The target is a glutathione S-transferase C-terminal domain-containing protein from Aphanomyces.

Target sequence: MSLSLDKSADATFLRFAARFCGVKTSSAAHGEIRLKVGNVLLHQPNTIVRYFARAADRELELIGQNALEQAEIAHYMDVATTLRSSDPVNPVMHWEALDKALVSKVYLVGNRPTLADASMFWSLYGAFHQAKASLAPFVNLRRWFNQIQHTVGVCGFPDVDVVAIPVPTHVLLV

Starting minibinder sequence: VELTPEERALLEAGLIEAQEEVENFRRALREMSSSGGDPKDVEFLEIMIRDYEDYMADIRRELRQ

Modelled complex:
Amino acid sequence: MSLSLDKSADATFLRFAARFCGVKTSSAAHGEIRLKVGNVLLHQPNTIVRYFARAADRELELIGQNALEQAEIAHYMDVATTLRSSDPVNPVMHWEALDKALVSKVYLVGNRPTLADASMFWSLYGAFHQAKASLAPFVNLRRWFNQIQHTVGVCGFPDVDVVAIPVPTHVLLV
Amino acid sequence: VELTPEERALLEAGLIEAQEEVENFRRALREMSSSGGDPKDVEFLEIMIRDYEDYMADIRRELRQ
Repeated sequence: MSLSLDKSADATFLRFAARFCGVKTSSAAHGEIRLKVGNVLLHQPNTIVRYFARAADRELELIGQNALEQAEIAHYMDVATTLRSSDPVNPVMHWEALDKALVSKVYLVGNRPTLADASMFWSLYGAFHQAKASLAPFVNLRRWFNQIQHTVGVCGFPDVDVVAIPVPTHVLLV
Repeated sequence: VELTPEERALLEAGLIEAQEEVENFRRALREMSSSGGDPKDVEFLEIMIRDYEDYMADIRRELRQ
């Protein structure tokens, strides 16, 4: 399969997502987001990412095991798309909602990393890597973010440096 | 098991997204058919459309609880 990319945030996400899913893509002509598989052309970023999971034979793991799980993963992928835009509406509200959702969870959906975690991590990376925002107020989001950045397929991705985050077990407020 | 209001909203949004995915694959199928696409590629797209239609049926079943 060959992947053509533009200069958008979705283009960098697609390179990241291909690695996260464990698929190889050949480069195609620069200019627009397009995945070519034989004669099939796919243009939408989340459609392309779901195809990566299917091509890797990881649909149930990454896309969802039942209707409710698949709908929840899709929800987080849509929110992540909004947060990746050049002018996201109310990003702090979404960070607060994620922090609340993660109170008793290791992953956003289910008991393993999914496209919900990959998509959301990538959409948050820019804000917290560039120190434009702090994870300090978001205890559960901070724990989750730190965990995901050390996950296989995320750790060591080109252009991703590990964001320095306080170890939660050593943070005691007096 | 009853759906929470939050789970119901997720499933309703899931129907909308699944319909969008069906349209994405139907567009890809139309583009390929007009250019004389490989039967294996056509079959793949038809399977993807059917899978999303089955998913939508599952959502509708859940919503009837």

All structures and binding effects described here are computed, and none has been measured.

## Variant 1: M32L and F44L

Putting leucine at binder positions 32 (helix 1) and 44 (helix 2) makes the modelled interaction much weaker. In the starting design, our baseline, M32 rests against target N39 and F44 against target Y51. Leucine keeps both sites hydrophobic, yet the variant has no reliable pose, so there are no new contacts to explain the drop.

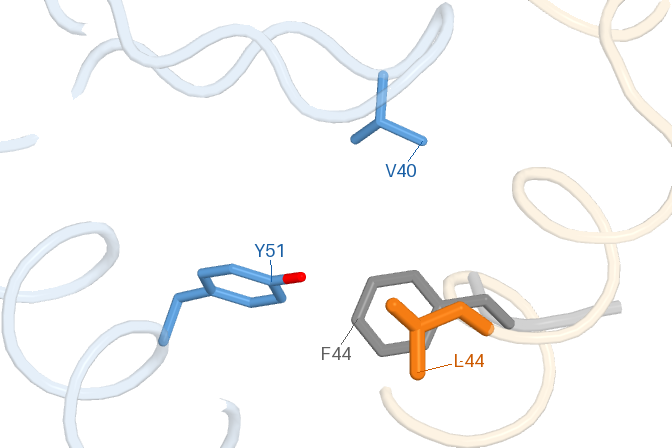
F44L near target V40 and Y51, with the variant laid onto the earlier pose; the old side chain is gray, the new one orange and target residues blue. Dashes in these pictures mark polar contacts in a single prediction; the description keeps to bonds found in a majority of the models.

## Variant 2: D41S and M48L

These two helix 2 edits are strongly disfavored by the calculation. Binder D41 hydrogen-bonds to the backbone of target loop residue N39 and touches V40, while binder M48 lies against target R54. Serine and leucine may lack the reach for those contacts, though the model finds no convincing placement to check this against.

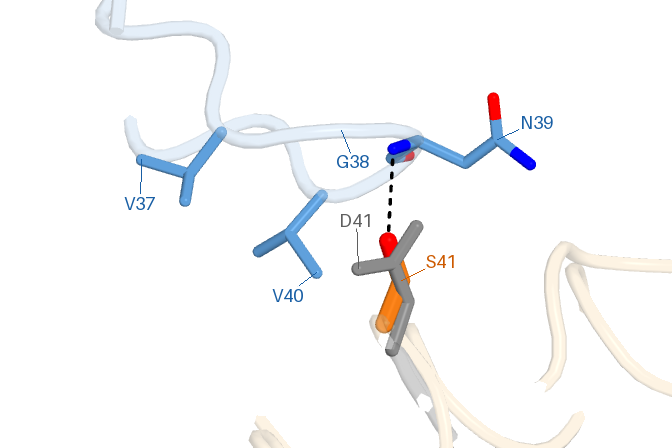
D41S beside target V37, G38, N39 and V40.

## Variant 3: L10I, D41S and F44L

Combining L10I in helix 1 with D41S and F44L is predicted to diminish binding sharply. Binder L10 sits against target E72 and H75, and isoleucine keeps its size while moving the branch closer to the backbone. The pose is uncertain. Losing the D41 carboxylate is a possible cause, but the three edits cannot be separated.

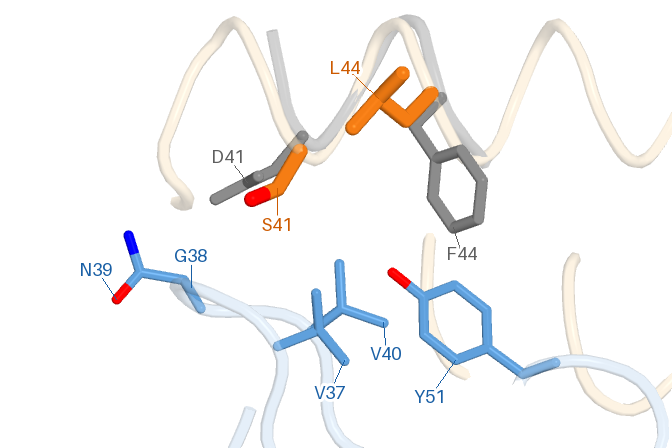
D41S and F44L near target V37, N39, V40 and Y51, with the variant laid onto the earlier pose.

## Variant 4: E21D, A28E and M48L

With E21D and A28E in helix 1 alongside M48L, the modelled interaction gets far weaker. Binder E21 hydrogen-bonds to target T47 and forms a salt bridge with R50, whereas binder A28 only grazes target L41 and L42. Aspartate keeps the charge of E21 but is one carbon shorter, which could put its partners out of reach. No dependable pose emerges.

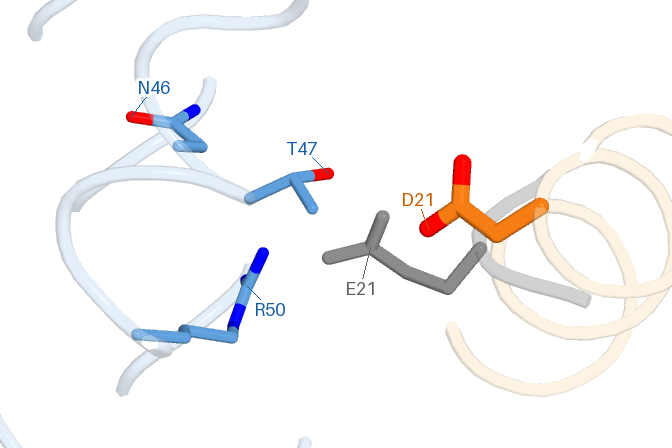
E21D near target N46, T47 and R50.

## Variant 5: E21F, N24M and D58E

The calculation heavily disfavors E21F and N24M in helix 1 combined with D58E in helix 2. In the baseline, binder E21 and N24 both hydrogen-bond to target T47, and N24 also touches Q44. Their hydrophobic replacements cannot keep that polar pattern, which may be why the binder lands in a different pose. F21 now meets target R143, and M24 meets S104, K105, V106 and R143. Binder position 58 loses its faint contact with target A67.

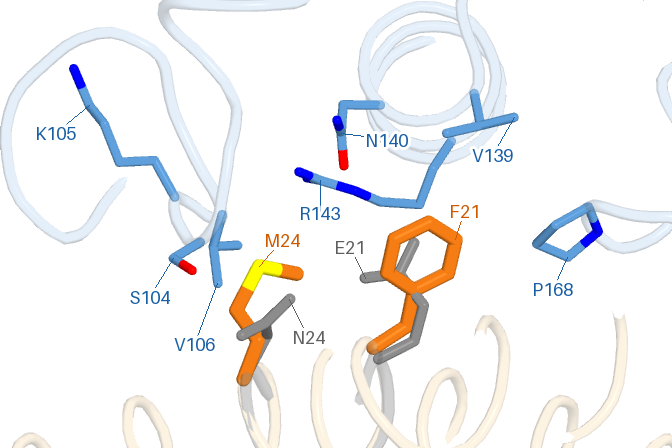
N24M and E21F near target S104, K105, V106 and R143, with the old binder laid onto the new pose.

## Variant 6: E31R and F44L

Pairing the helix 1 charge reversal E31R with F44L is predicted to diminish binding greatly. Binder E31 only brushes target L41 and H43, and F44 leans on target Y51. Arginine brings a longer side chain that can donate hydrogen bonds, but with no trustworthy pose the result goes unexplained.

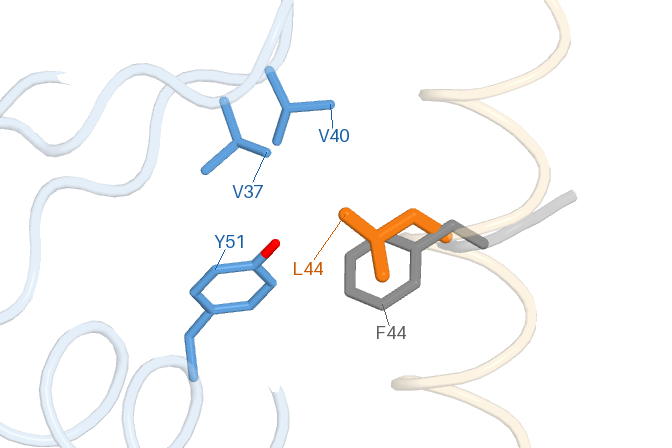
F44L among target V37, V40 and Y51.

## Variant 7: Y55M and D58G

The modelled interaction weakens markedly with Y55M and D58G, both in helix 2. Binder Y55 lies against target A67 and Q70 and hydrogen-bonds to the backbone of A71. Methionine, with neither ring nor hydroxyl, keeps only Q70. G58 skims A67 as D58 did, though glycine may loosen the helix. Elsewhere, binder M32 loses target N39, and binder D51 ends up near the like-charged target E59.

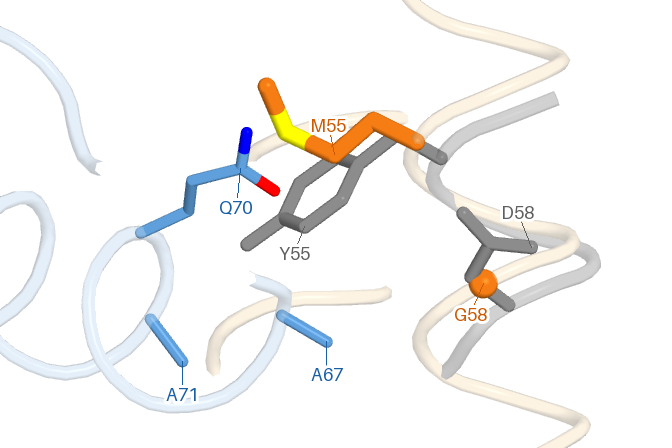
Y55M and D58G beside target A67, Q70 and A71.

## Variant 8: F44H, Y55N and I59F

This trio in helix 2 is strongly disfavored by the calculation. Histidine puts a more polar ring where binder F44 met target Y51, and phenylalanine adds bulk where binder I59 hardly reached target A67. Asparagine is probably too short to replace the tyrosine's hydrogen bond to target A71, although the pose is too uncertain to tell.

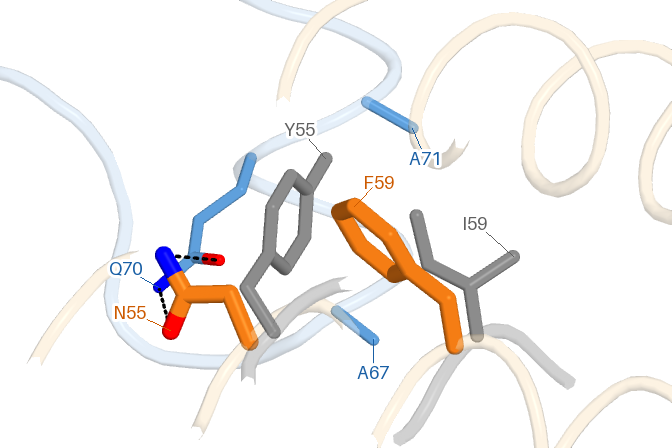
Y55N and I59F near target A67, Q70 and A71.

## Variant 9: E17D, E21N and N24G

Shortening three helix 1 side chains with E17D, E21N and N24G is predicted to diminish binding steeply. Binder E17 touches target A74 and, like E21, forms a salt bridge with R50, though it also sits near the negative D78. The edits shorten one acid, neutralize the other and remove the N24 amide. That plausibly erodes the polar network around target T47 and R50, and the model settles on no clear pose.

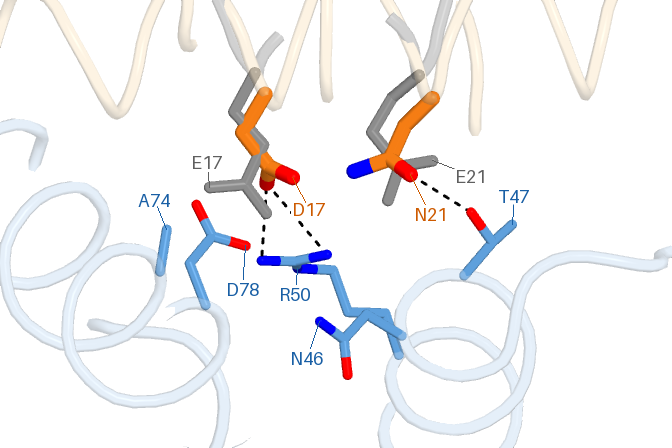
E17D and E21N near target T47, R50, A74 and D78.

## Variant 10: N24G, M48L and Y55M

When N24G, M48L and Y55M come together, the modelled interaction gets much weaker. The original binder residues meet three different parts of the target: Q44 and T47, R54, and the helix around Q70. Trimming all three may leave too little support, and no reliable pose is found.

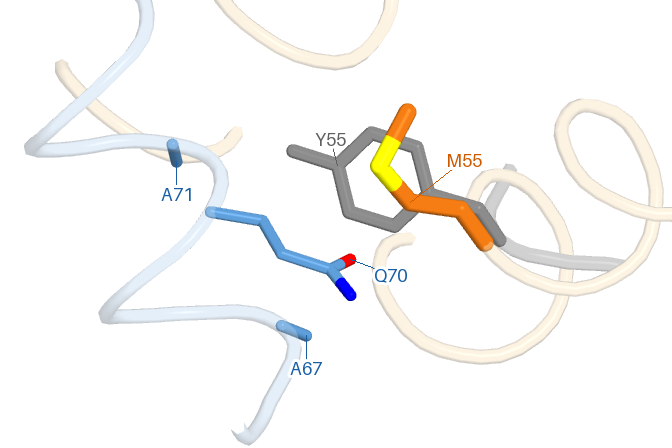
Y55M beside target A67, Q70 and A71.

## Variant 11: G14S, E21Q and E31S

The calculation disfavors these helix 1 edits by a wide margin. Binder G14 just grazes target A71, so even serine could crowd that spot, while binder E31 has few contacts to lose. Glutamine preserves the length of E21 but cannot form its salt bridge with target R50. Without a credible pose, both explanations are tentative.

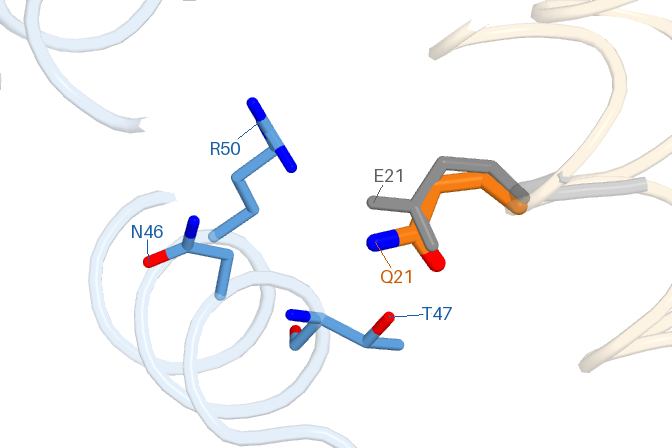
E21Q near target N46, T47 and R50, with the variant laid onto the earlier pose.

## Variant 12: L11F, E31I and D41S

A large drop in binding is predicted for L11F and E31I in helix 1 together with D41S. Binder L11 nestles against target A67 and L68, where a phenyl ring might not fit. Isoleucine makes binder position 31 hydrophobic, and serine again shortens the residue that bonds to target N39. The model cannot place this variant with confidence.

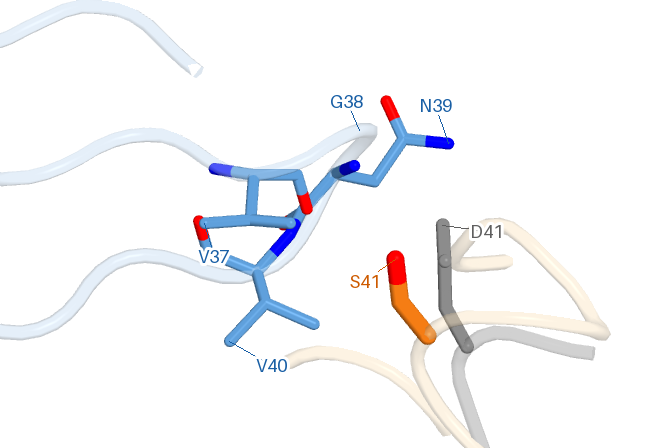
D41S beside target V37, G38, N39 and V40, with the variant laid onto the earlier pose.

## Variant 13: E17R, E21V and R27N

With E17R, E21V and R27N, all in helix 1, the modelled interaction gets weaker. Binder R17 forms a salt bridge with target D78, turning a repulsion into an attraction. However, both bridges to target R50 disappear, V21 scarcely reaches T47, and N27 loses the light touch R27 had on Q44.

Binder N24 also loses its hydrogen bond to target T47, while F25 and M32 come away from T47 and N39. Binder F44 gains a contact with target V37 and binder Y52 a hydrogen bond to R50, apparently too little to compensate.

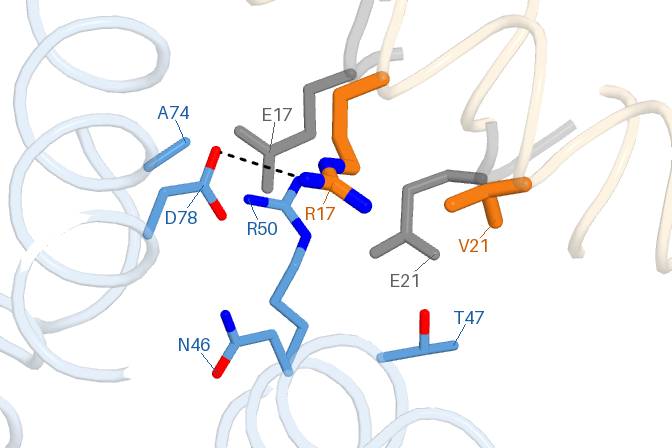
E17R and E21V near target T47, R50, A74 and D78.

## Variant 14: N24G and M48L

This pair is strongly disfavored by the calculation. Binder G24 has no lasting contact where asparagine met target Q44 and T47, and L48 only just reaches target R54. Binder F44 picks up target V37, while E17 loses A74. Flexible methionine may follow the long arginine side chain better than leucine does, and glycine may destabilize helix 1.

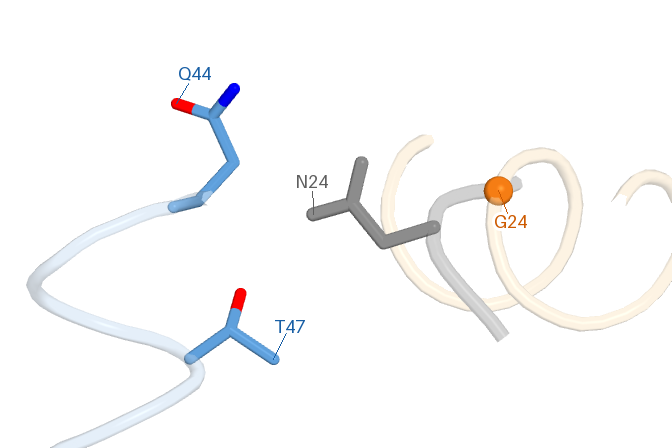
N24G beside target Q44 and T47.

## Variant 15: E17D and E21N

E17D and E21N are predicted to diminish binding severely. As in variant 9, the pose is unresolved, so the pair does this even with binder N24 intact. Reduced reach and charge opposite target T47 and R50 is a reasonable explanation, though each edit's share is unknown.

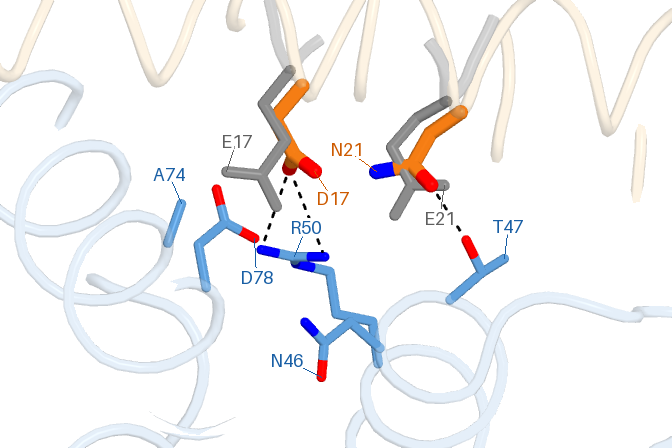
E17D and E21N near target N46, T47, R50 and D78.

## Variant 16: L10I, A28E and E31R

The helix 1 edits L10I, A28E and E31R are predicted to boost binding, and all three carry forward into a new baseline. Binder I10 touches target A71 and E72, where leucine touched E72 and H75. E28 reaches much farther than alanine, lying against target strand residue L41 and hydrogen-bonding to its backbone. R31 adds a hydrogen bond to the backbone of target N39.

Exposed backbone offers partners for long polar side chains, and these bonds may outweigh the costs. Binder E17 loses target A74, N24 loses its hydrogen bond to T47, and D51 sits near the like-charged E59. Each edit appeared earlier in a disfavored variant, and none can be credited alone.

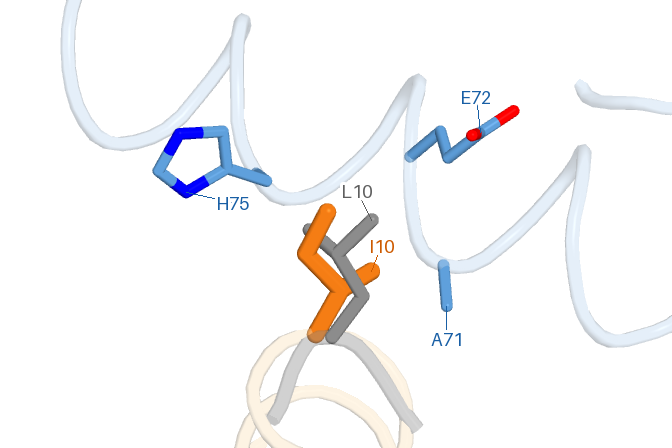
L10I beside target A71, E72 and H75.

## Variant 17: M32L and F44L

On the new baseline, M32L and F44L are favored by the calculation, and both are kept. Binder L32 touches target N39 and V40, just as methionine does in that baseline. Binder L44 retains target Y51 and trades V40 for V37, staying on a largely hydrophobic patch.

The same pair was strongly disfavored in variant 1. Perhaps the new backbone hydrogen bonds steady this region enough for the leucines to fit, though the small contact changes do not explain the reversal.

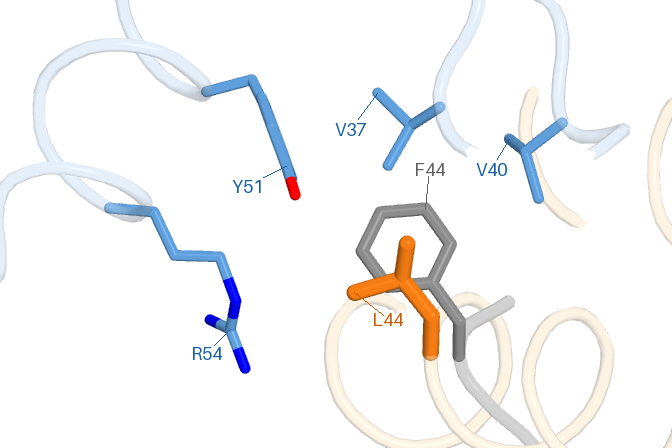
F44L among target V37, V40, Y51 and R54.

## What this target wants

The best design overall is variant 17, carrying L10I, A28E, E31R, M32L and F44L. Its modelled interaction is far stronger than that of the starting design, and its interface is predicted with confidence.

Final sequence: VELTPEERAILEAGLIEAQEEVENFRRELRRLSSSGGDPKDVELLEIMIRDYEDYMADIRRELRQ

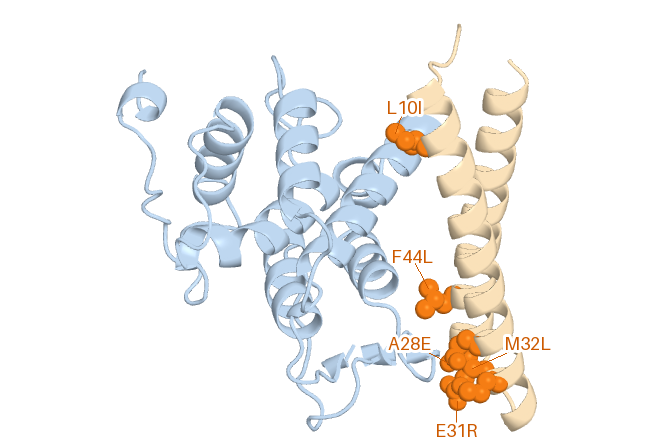
The final complex, with the target pale blue, the binder pale orange and side chains that differ from the start as orange spheres.

Along the target's strands and loop from V37 to L42, the predictions favor a mix of backbone hydrogen bonds and hydrophobic packing. Binder E28, R31 and D41 supply the bonds, to target L41 and N39. Binder F25, L32, L44 and L45 supply the packing, with L44 also reaching target Y51.

On the target's helices, the favored design keeps glutamate at binder position 21 for T47, methionine at 48 for R54, and tyrosine at 55 for A67, Q70 and A71. Binder D51 adds a salt bridge to target R54, and aliphatic I10 and L11 cover target A71, E72 and L68. The original salt bridges to target R50 are absent from the final model, so they may be dispensable.

The predictions argue against replacing binder E21, D41, M48 or Y55, or putting glycine at 24, since every variant that did so was disfavored. Those edits always came with others, so the evidence for any one is indirect. The predictions also favor judging edits in context, because the leucines at 32 and 44 improve modelled binding only once I10, E28 and R31 are in place.